# Shaping a Helical Minibinder for a Chloroflexota Response Regulator

The target is a response regulator from Chloroflexota, or possibly one domain of it: MDECDATVEQFGGRPVKVVYIEDNANNQRLLCRMLSKRNVEIELYDNAEDGYTAIHENQPDLIFMDVHLKTKTSGLDLVRQLRHDGVDTPIILVTIFNMMADKKRALEAGCNDFLMKPFEMAQLLNLVDQYAAAS

The starting design is a minibinder of 76 residues: MSRKPPSEEELEDELELARDYLDFLRDDLRYLQEKLRRIEESGSPNSPKLAKYLKEKIERFEKMLEEVLEEFERLQ

Structure prediction before any mutation:
Amino acid sequence: MDECDATVEQFGGRPVKVVYIEDNANNQRLLCRMLSKRNVEIELYDNAEDGYTAIHENQPDLIFMDVHLKTKTSGLDLVRQLRHDGVDTPIILVTIFNMMADKKRALEAGCNDFLMKPFEMAQLLNLVDQYAAAS
Amino acid sequence: MSRKPPSEEELEDELELARDYLDFLRDDLRYLQEKLRRIEESGSPNSPKLAKYLKEKIERFEKMLEEVLEEFERLQ
């Protein structure tokens, strides 16, 4: 196994590592297709527990998280837990609902930004460009 | 400068994106419609504000779905 920096990605360096936590397969597929327009390596998880483990093990550069996971652990509970653990990775909430109280709670939990459904590809790619540069 | 029309690969990418977008919009639209039905059927003291908000979201999803469908049919 080579750990040399000589392993080069085709588009100007190593890909941005993204974790996307979303339990709807069609939503997963759309985000993946849109992200294919950037040098991104995406890992998909359909529940908060597997996403939590993967974030700690893989240390992604950016996290997209659906607010309404059908599991009992909410997306915001996961955010709070990650921040408590010292994970500073940018977290973008993907959500249908744009209520002021929800945004305030999300920011207080430690989320960095939002992607409001329905969204356009440009909105998604701009967030990737903005937050991937932070690494 | 290329004389080639958009490649088969480029057209395929556009069609697949539109199809994925349609699937995405339809799933969330169904979710929103079911959520609205449950709120209206429950007779719950849930805020009329929530029902109004859901109806406005549904309209935005329906409009985007119509636009994507028109584009998808034009690409075929």

The site has a helical side and a loop side. On the helical side, target Leu30, Met34 and Met121 offer nonpolar surface beside target Arg29, Arg33, Asn26 and Asn27. On the loop side lie target Ile96 and Phe97, along with the stretch from target Lys117 to Glu120. Helix 1 of the binder spans both sides, while helix 2 rests against the loops.

All structures and mutational effects described here are computed predictions rather than measurements. Each design is made from the running best, which is at first the starting design. Target residues are labeled as such, and all others belong to the binder.

## Nonpolar contacts across the two helices

The binder with Leu17Ile and Tyr53Ser is predicted to bind the target far less avidly than the running best. Leu17, in helix 1, lies against target Arg33, Met34 and Met121, but the β-branched isoleucine reaches only the arginine. Tyr53, in helix 2, rests on target Phe97 and hydrogen-bonds to the backbone of target Asn98, whereas the small serine makes no lasting contact. Separate patches are disturbed together, so neither mutation can be assigned the loss alone.

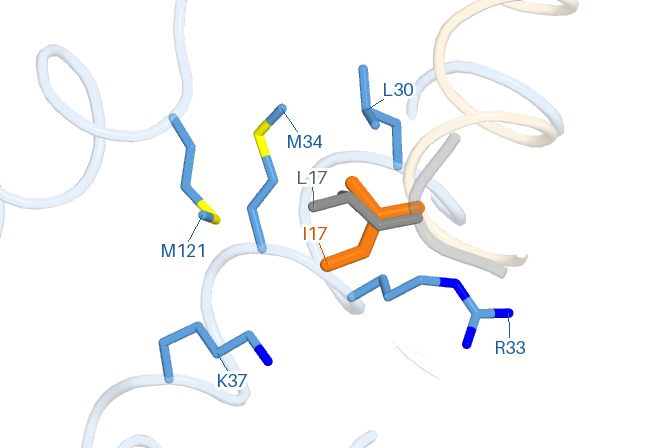
Leu17Ile is shown with the old side chain in gray, the new one in orange, and target Leu30, Arg33, Met34, Lys37 and Met121 in blue. In every panel, a dashed line is a polar contact in that particular model; the text counts only contacts that most of the models share.

Phe61His seems, in the model, to hurt binding. The helix 2 phenylalanine lies across target Lys117 and Pro118, and histidine keeps only the proline contact. In this setting, the smaller and more polar ring probably covers the loop less well.

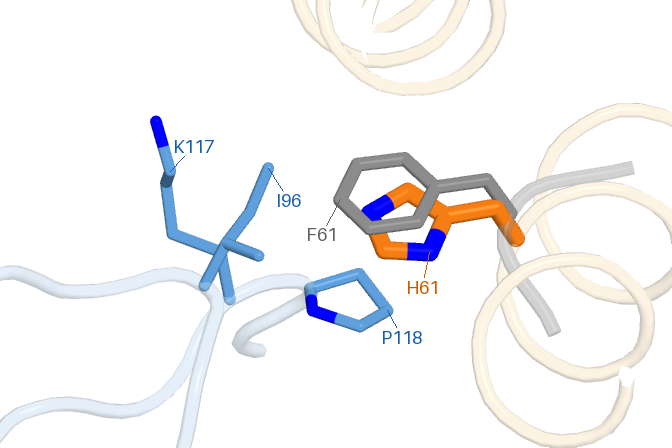
Phe61His is shown beside target Ile96, Lys117 and Pro118.

Pairing Tyr31Ser with Leu32Met in helix 1 is predicted to disfavor binding strongly. Both original side chains touch target Ile96 and Phe97. Serine loses its hold on this hydrophobic pair, and methionine retains only target Ile96. Poorer burial of the patch is a likely cause, although this design does not separate the two mutations.

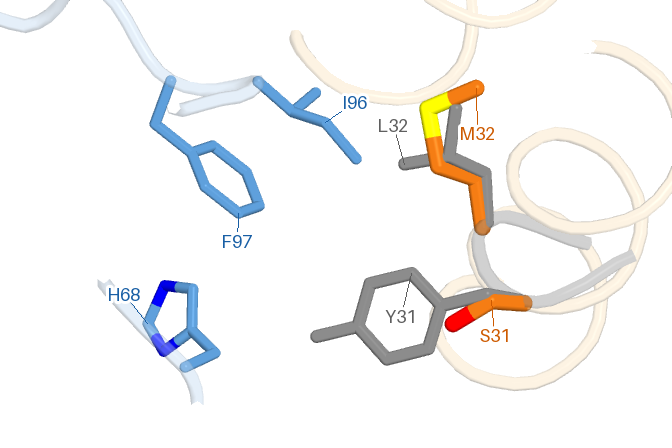
Tyr31Ser and Leu32Met are shown with target His68, Ile96 and Phe97.

## Along the face of helix 1

With Glu16Leu and Asp27Ser, the binder is expected to bind about as avidly as the running best. Leucine still leans on target Arg33 but cannot form the salt bridge that glutamate makes. Serine preserves the hydrogen bond to target Asn24 and gives up contact with target Asn26. The lost polar interactions appear dispensable, but a tie does not displace the running best.

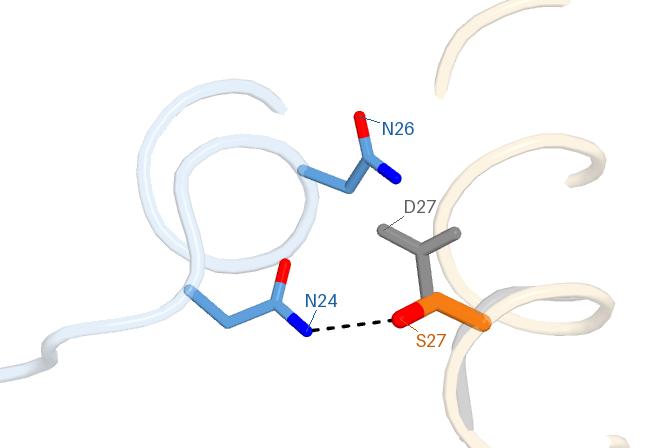
Asp27Ser is shown next to target Asn24 and Asn26.

Leu17Phe appears to weaken predicted binding. Phenylalanine meets target Arg33, Met34 and Met121, just as leucine does. Nearby, however, Glu16 loses its close packing with target Arg33, and Asp20 loses touch with target Leu30. One inference is that the bulkier ring fits only at its neighbors' expense.

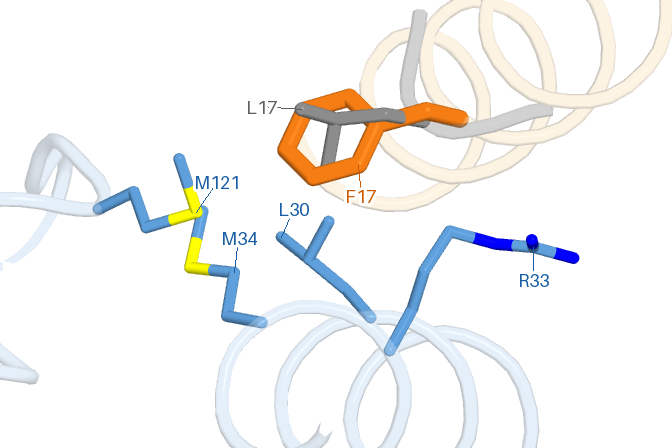
Leu17Phe is shown among target Leu30, Arg33, Met34 and Met121.

Leu32Ile has an essentially neutral influence on computed binding. Isoleucine stays against target Ile96 but no longer reaches target Phe97. That ring is also contacted by Tyr31, Lys35, Tyr53 and Leu54, which may explain why position 32 can release it at little cost.

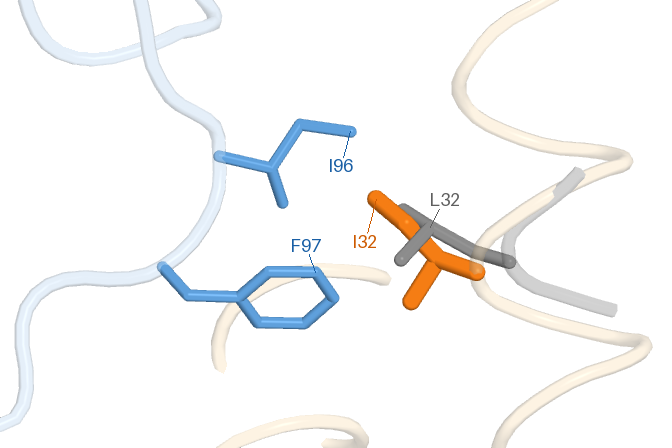
Leu32Ile is shown with target Ile96 and Phe97.

## Around target Lys117 and Pro118

The binder carrying Asp28Asn is predicted to bind more avidly than the running best. Aspartate at this helix 1 position touches target Ile96 and forms a salt bridge with target Lys117. Asparagine, similar in size but neutral, keeps the first contact and trades the salt bridge for a hydrogen bond to target Asn27. Elsewhere, Phe24 gains contact with target Pro118, and Asp20 loses its packing against target Arg33.

An amide can both donate and accept hydrogen bonds, and it is easier to remove from water than a carboxylate. Either property could suit a position beside a hydrophobic side chain. Asp28Asn is carried forward in the new running best.

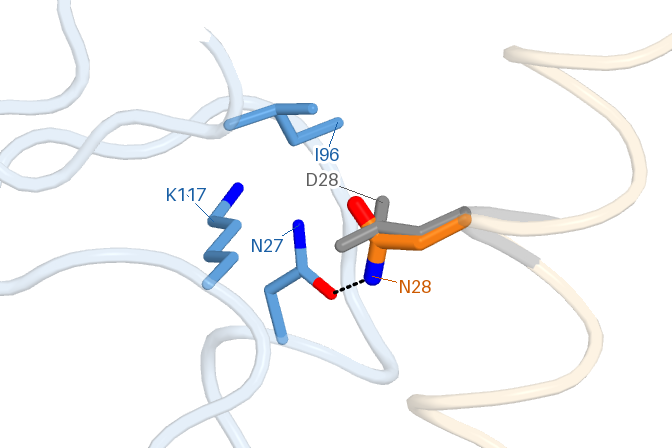
Asp28Asn is shown with target Asn27, Ile96 and Lys117.

Glu16Ser together with Phe61His seems to hurt modelled binding. Serine loses the salt bridge and only grazes target Arg33. Phe61, which now touches target Ile96 as well as target Lys117 and Pro118, gives way to a histidine that meets only the proline. Asp20 regains its packing against target Arg33, but Asn28 loses its new hydrogen bond. The earlier result for Phe61His suggests that it contributes here, leaving the serine's share unknown.

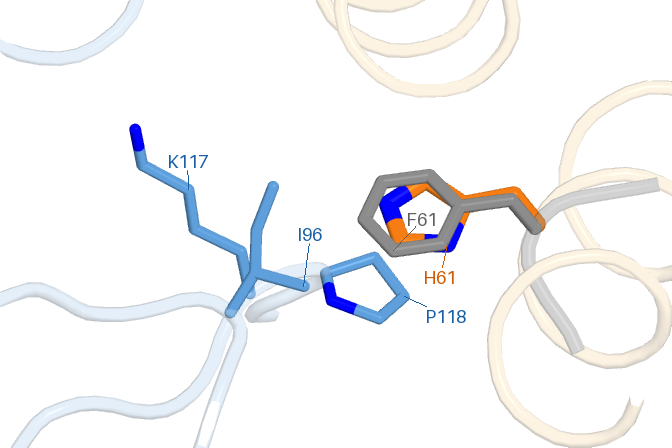
Phe61His is shown facing target Ile96, Lys117 and Pro118.

The combination of Phe24Ala and Met64Lys is predicted to favor binding. Phe24 stretches from target Asn27 and Leu30 across to target Lys117, Pro118 and Phe119. Alanine withdraws from that loop and sits against target Asn26, Asn27 and Leu30. In helix 2, Lys64 preserves methionine's contact with target Pro118 and adds a salt bridge to target Glu120.

The gain comes even though Lys57 loses a hydrogen bond to the backbone of target Lys117 and Glu67 approaches the similarly charged target Glu120. The new ion pair may be responsible, or removing a large ring may let the helices settle better. Neither mutation is tested alone, and both join Asp28Asn in the running best.

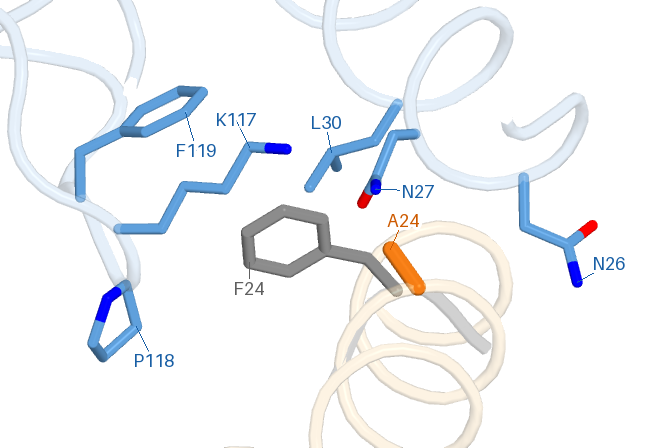
Phe24Ala is shown with target Asn26, Asn27, Leu30, Lys117, Pro118 and Phe119.

With Phe61Gln, the binder is expected to bind less avidly than this new running best. Glutamine hydrogen-bonds to the backbone of target Lys117 and touches target Pro118, but lacks the ring's packing against target Ile96 and Lys117. Around the proline, Tyr21 and Leu25 come into contact as Arg60 and Lys64 fall away. The added hydrogen bond apparently does not make up for the lost ring.

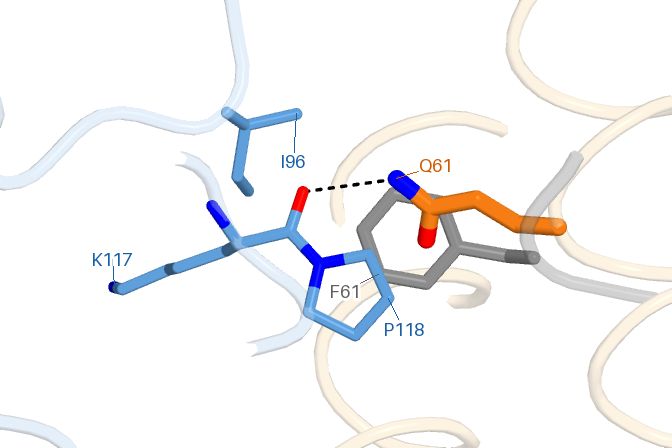
Phe61Gln is shown beside target Ile96, Lys117 and Pro118.

## Helix 1 and the helical side of the site

Tyr21Gln with Lys52Arg seems not to matter for predicted binding. Tyr21 lies against target Leu30 and Met34 and hydrogen-bonds to the backbone of target Phe119, while glutamine keeps only the leucine contact. Position 52 makes no lasting contact with either side chain, and Glu67 is no longer close to target Glu120. The contacts do not clearly explain why losing the tyrosine costs so little.

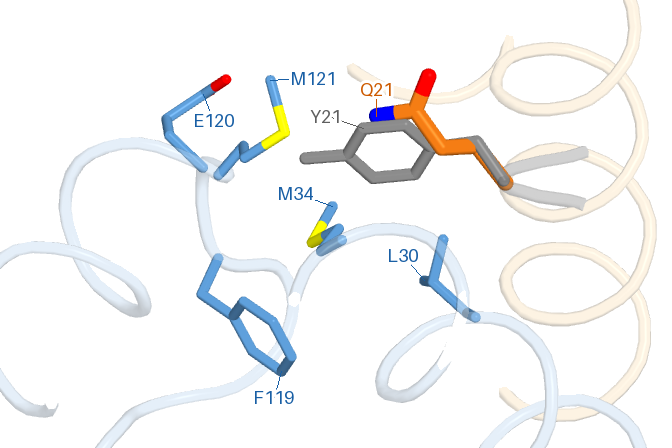
Tyr21Gln is shown with target Leu30, Met34, Phe119, Glu120 and Met121.

Pro6Met and Asp27Ser together have a roughly neutral influence on computed binding. Position 6 lies in a loop and engages the target neither before nor after. Asp27 hydrogen-bonds to target Asn24 and Asn26, which serine here merely brushes. Such bonds may yield little net benefit because water can satisfy the same groups.

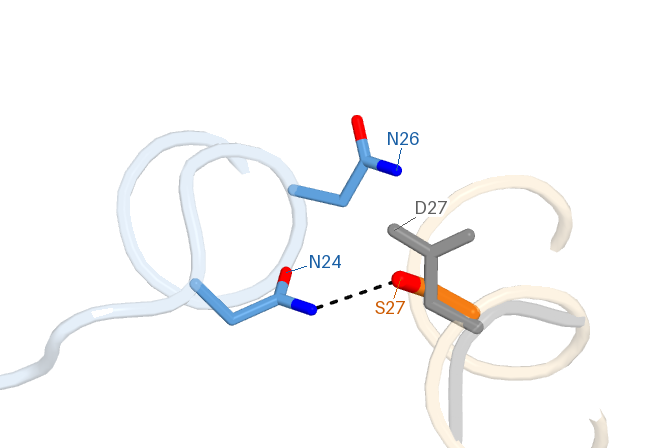
Asp27Ser is shown near target Asn24 and Asn26.

The binder with Glu16Leu alone is predicted to bind about as avidly as the running best. Leucine again stays against target Arg33 without a salt bridge, and Arg19 now comes near that same positive charge. With no second mutation to mask its effect, this design indicates that position 16 need not be acidic.

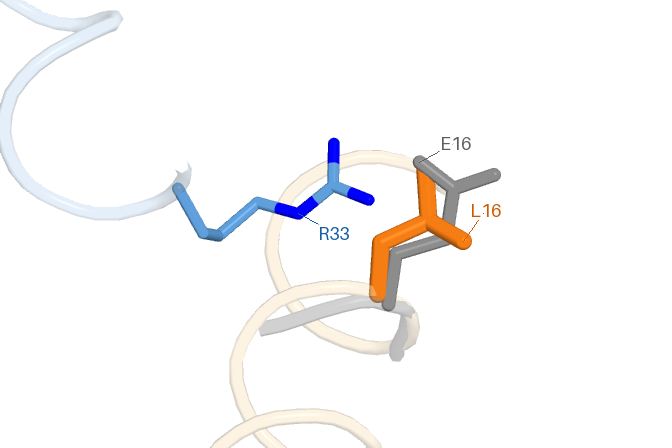
Glu16Leu is shown against target Arg33.

## The aromatic positions 61 and 21

Glu16Leu combined with Phe61His appears to make little difference to modelled binding. The salt bridge from position 16 disappears, and histidine touches target Pro118 but not target Ile96 or Lys117. Lys57 also lets go of target Ile96, while Asp27 gains packing against target Asn24. Histidine makes the same reduced contact that earlier accompanied a loss, so its own contacts do not explain the tolerance.

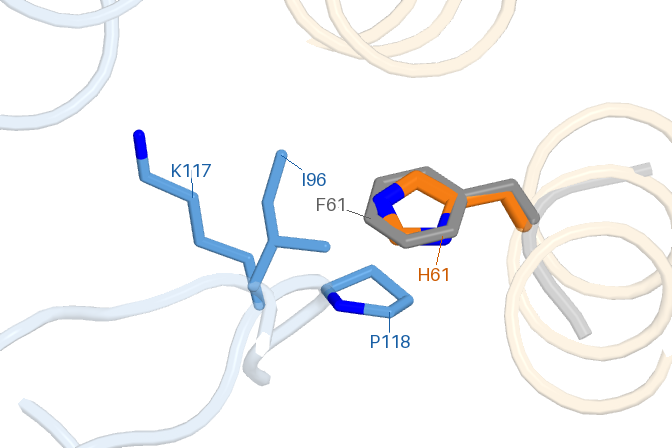
Phe61His is shown with target Ile96, Lys117 and Pro118.

Tyr21Gln by itself is predicted to have a neutral influence on binding. Glutamine again retains target Leu30 while losing target Met34 and the hydrogen bond to the backbone of target Phe119. A side chain can thus look well engaged and still be replaceable.

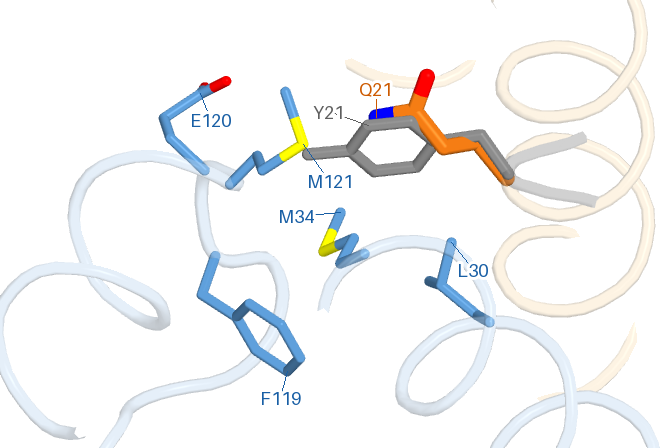
Tyr21Gln is shown near target Leu30, Met34 and Phe119.

## Between target Ile96 and Pro118

With Arg19Leu and Leu32Met, the binder is expected to bind about as avidly as the running best. Neither residue at position 19 holds a contact with the target. Methionine at 32, like isoleucine, keeps target Ile96 and loses target Phe97. Its acceptance points to Tyr31Ser as the likelier cause of the large loss when those two were paired, although the surrounding sequence has since changed.

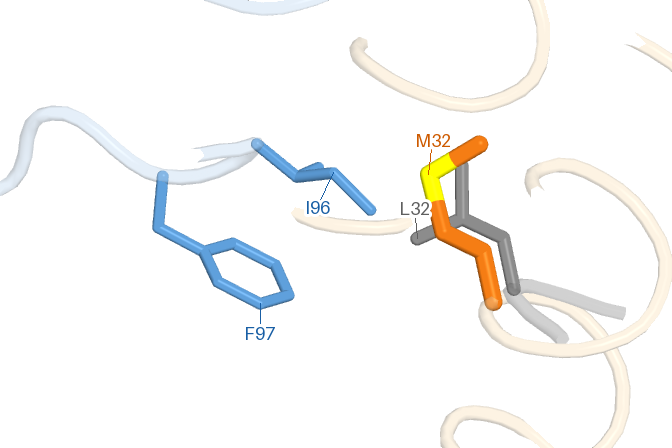
Leu32Met is shown beside target Ile96 and Phe97.

Lys57Arg seems not to matter for computed binding. The helix 2 lysine lies against target Ile96 and hydrogen-bonds to its backbone. Arginine keeps that bond, adds one to the backbone of target Lys117, and shifts its packing to target Met116. Both basic side chains can donate to backbone carbonyls, and the wider reach of the guanidinium group brings no evident advantage.

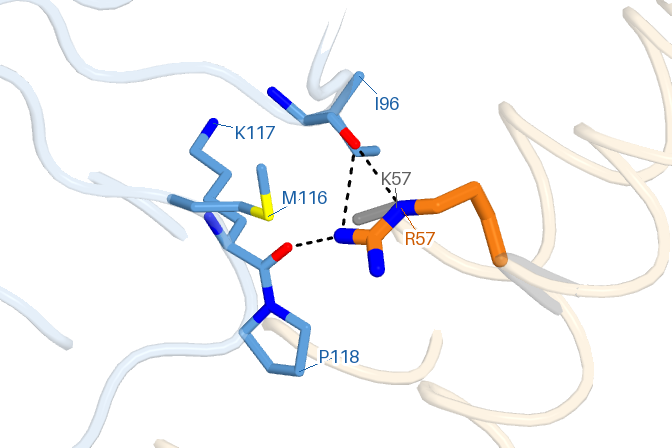
Lys57Arg is shown with target Ile96, Met116, Lys117 and Pro118.

Phe61His, made alone on the present running best, has a roughly neutral influence on predicted binding. Histidine touches target Ile96 and Pro118 but not target Lys117, and Lys57 loses both its packing and its hydrogen bond with target Ile96. The same mutation is unfavorable in the starting design, so its effect depends on context. Phe24Ala and Met64Lys may have made the interface more accepting of a polar ring, though not of glutamine.

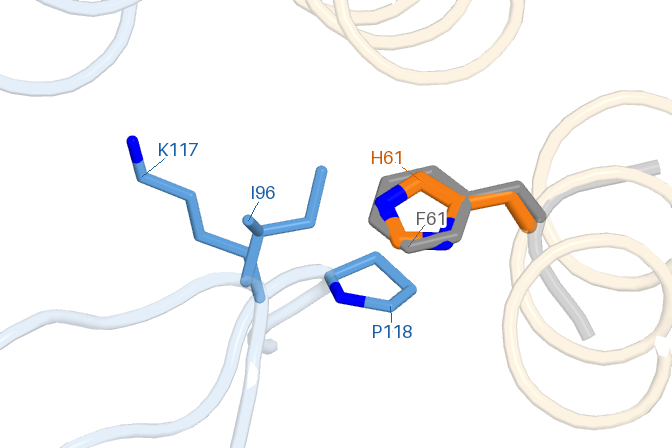
Phe61His is shown next to target Ile96, Lys117 and Pro118.

The binder with both Lys57Arg and Phe61His is predicted to bind about as avidly as the running best. Arginine leaves target Ile96 to lie against target Phe97 and Met116 and to bond with the backbone of target Lys117. Histidine keeps target Ile96 and Pro118 but loses target Lys117. Elsewhere, Asp27 and Tyr53 gain packing against target Asn24 and Asn98, respectively, while Leu32 releases target Phe97. The contacts are redistributed without apparent benefit, and neither mutation is kept.

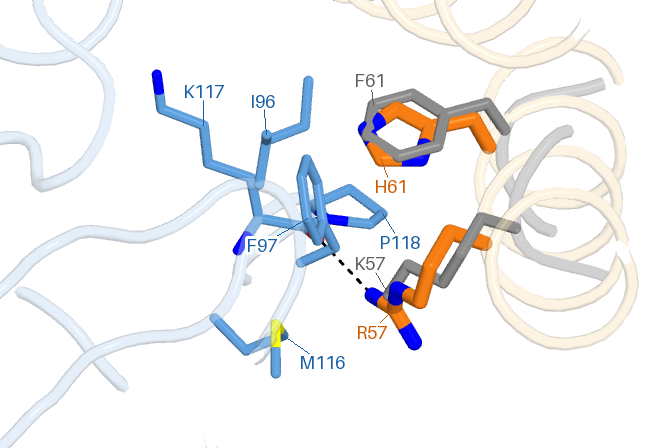
Lys57Arg and Phe61His are shown with target Ile96, Phe97, Met116, Lys117 and Pro118.

## The interface as a whole

The best design overall carries Phe24Ala, Asp28Asn and Met64Lys: MSRKPPSEEELEDELELARDYLDALRDNLRYLQEKLRRIEESGSPNSPKLAKYLKEKIERFEKKLEEVLEEFERLQ

It is predicted to bind far better than the starting design, and its interface is modelled with confidence.

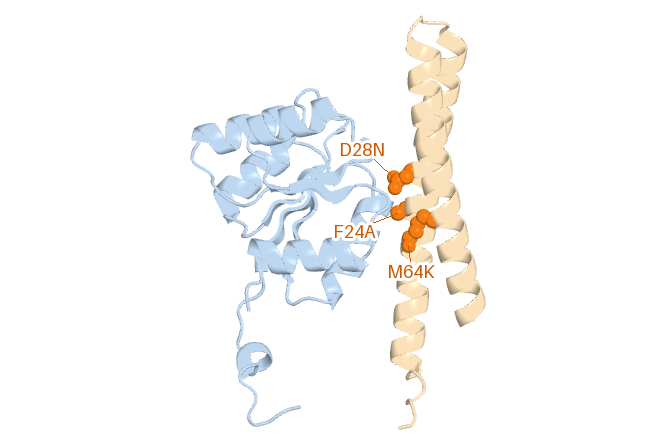
The final complex is shown with the target in pale blue, the binder in pale orange, and the side chains that differ from the start as orange spheres.

The predictions favor a binder that covers the target's nonpolar patches with well-fitted side chains. Tyr31 and Tyr53 are best kept aromatic against the loop bearing target Ile96 and Phe97. Each of the largest losses includes a serine at one of these positions, though always with a second mutation. Position 17, facing target Arg33 and Met121, is best left as leucine, since phenylalanine is unfavorable and isoleucine features in one of those large losses. Over target Pro118, phenylalanine is the dependable choice at 61, where histidine is tolerated only in some contexts and glutamine is best avoided.

Near the center of the site, the predictions prefer neutral asparagine to aspartate at 28, even at the price of a salt bridge. They also favor, as a pair, a small alanine at 24 and a lysine at 64 within reach of target Glu120. Asp20 and Asp23 supply countercharges to the patch formed by target Arg29 and Arg33, but their importance is untested.

Other positions allow some freedom. Leucine at 16, glutamine at 21, serine at 27, isoleucine or methionine at 32, and arginine at 57 all appear in designs with little change in predicted binding. Overall, the predictions favor keeping the rings over the target's loops and a snug aliphatic fit at 17, and they give little reason to add hydrogen bonds for their own sake.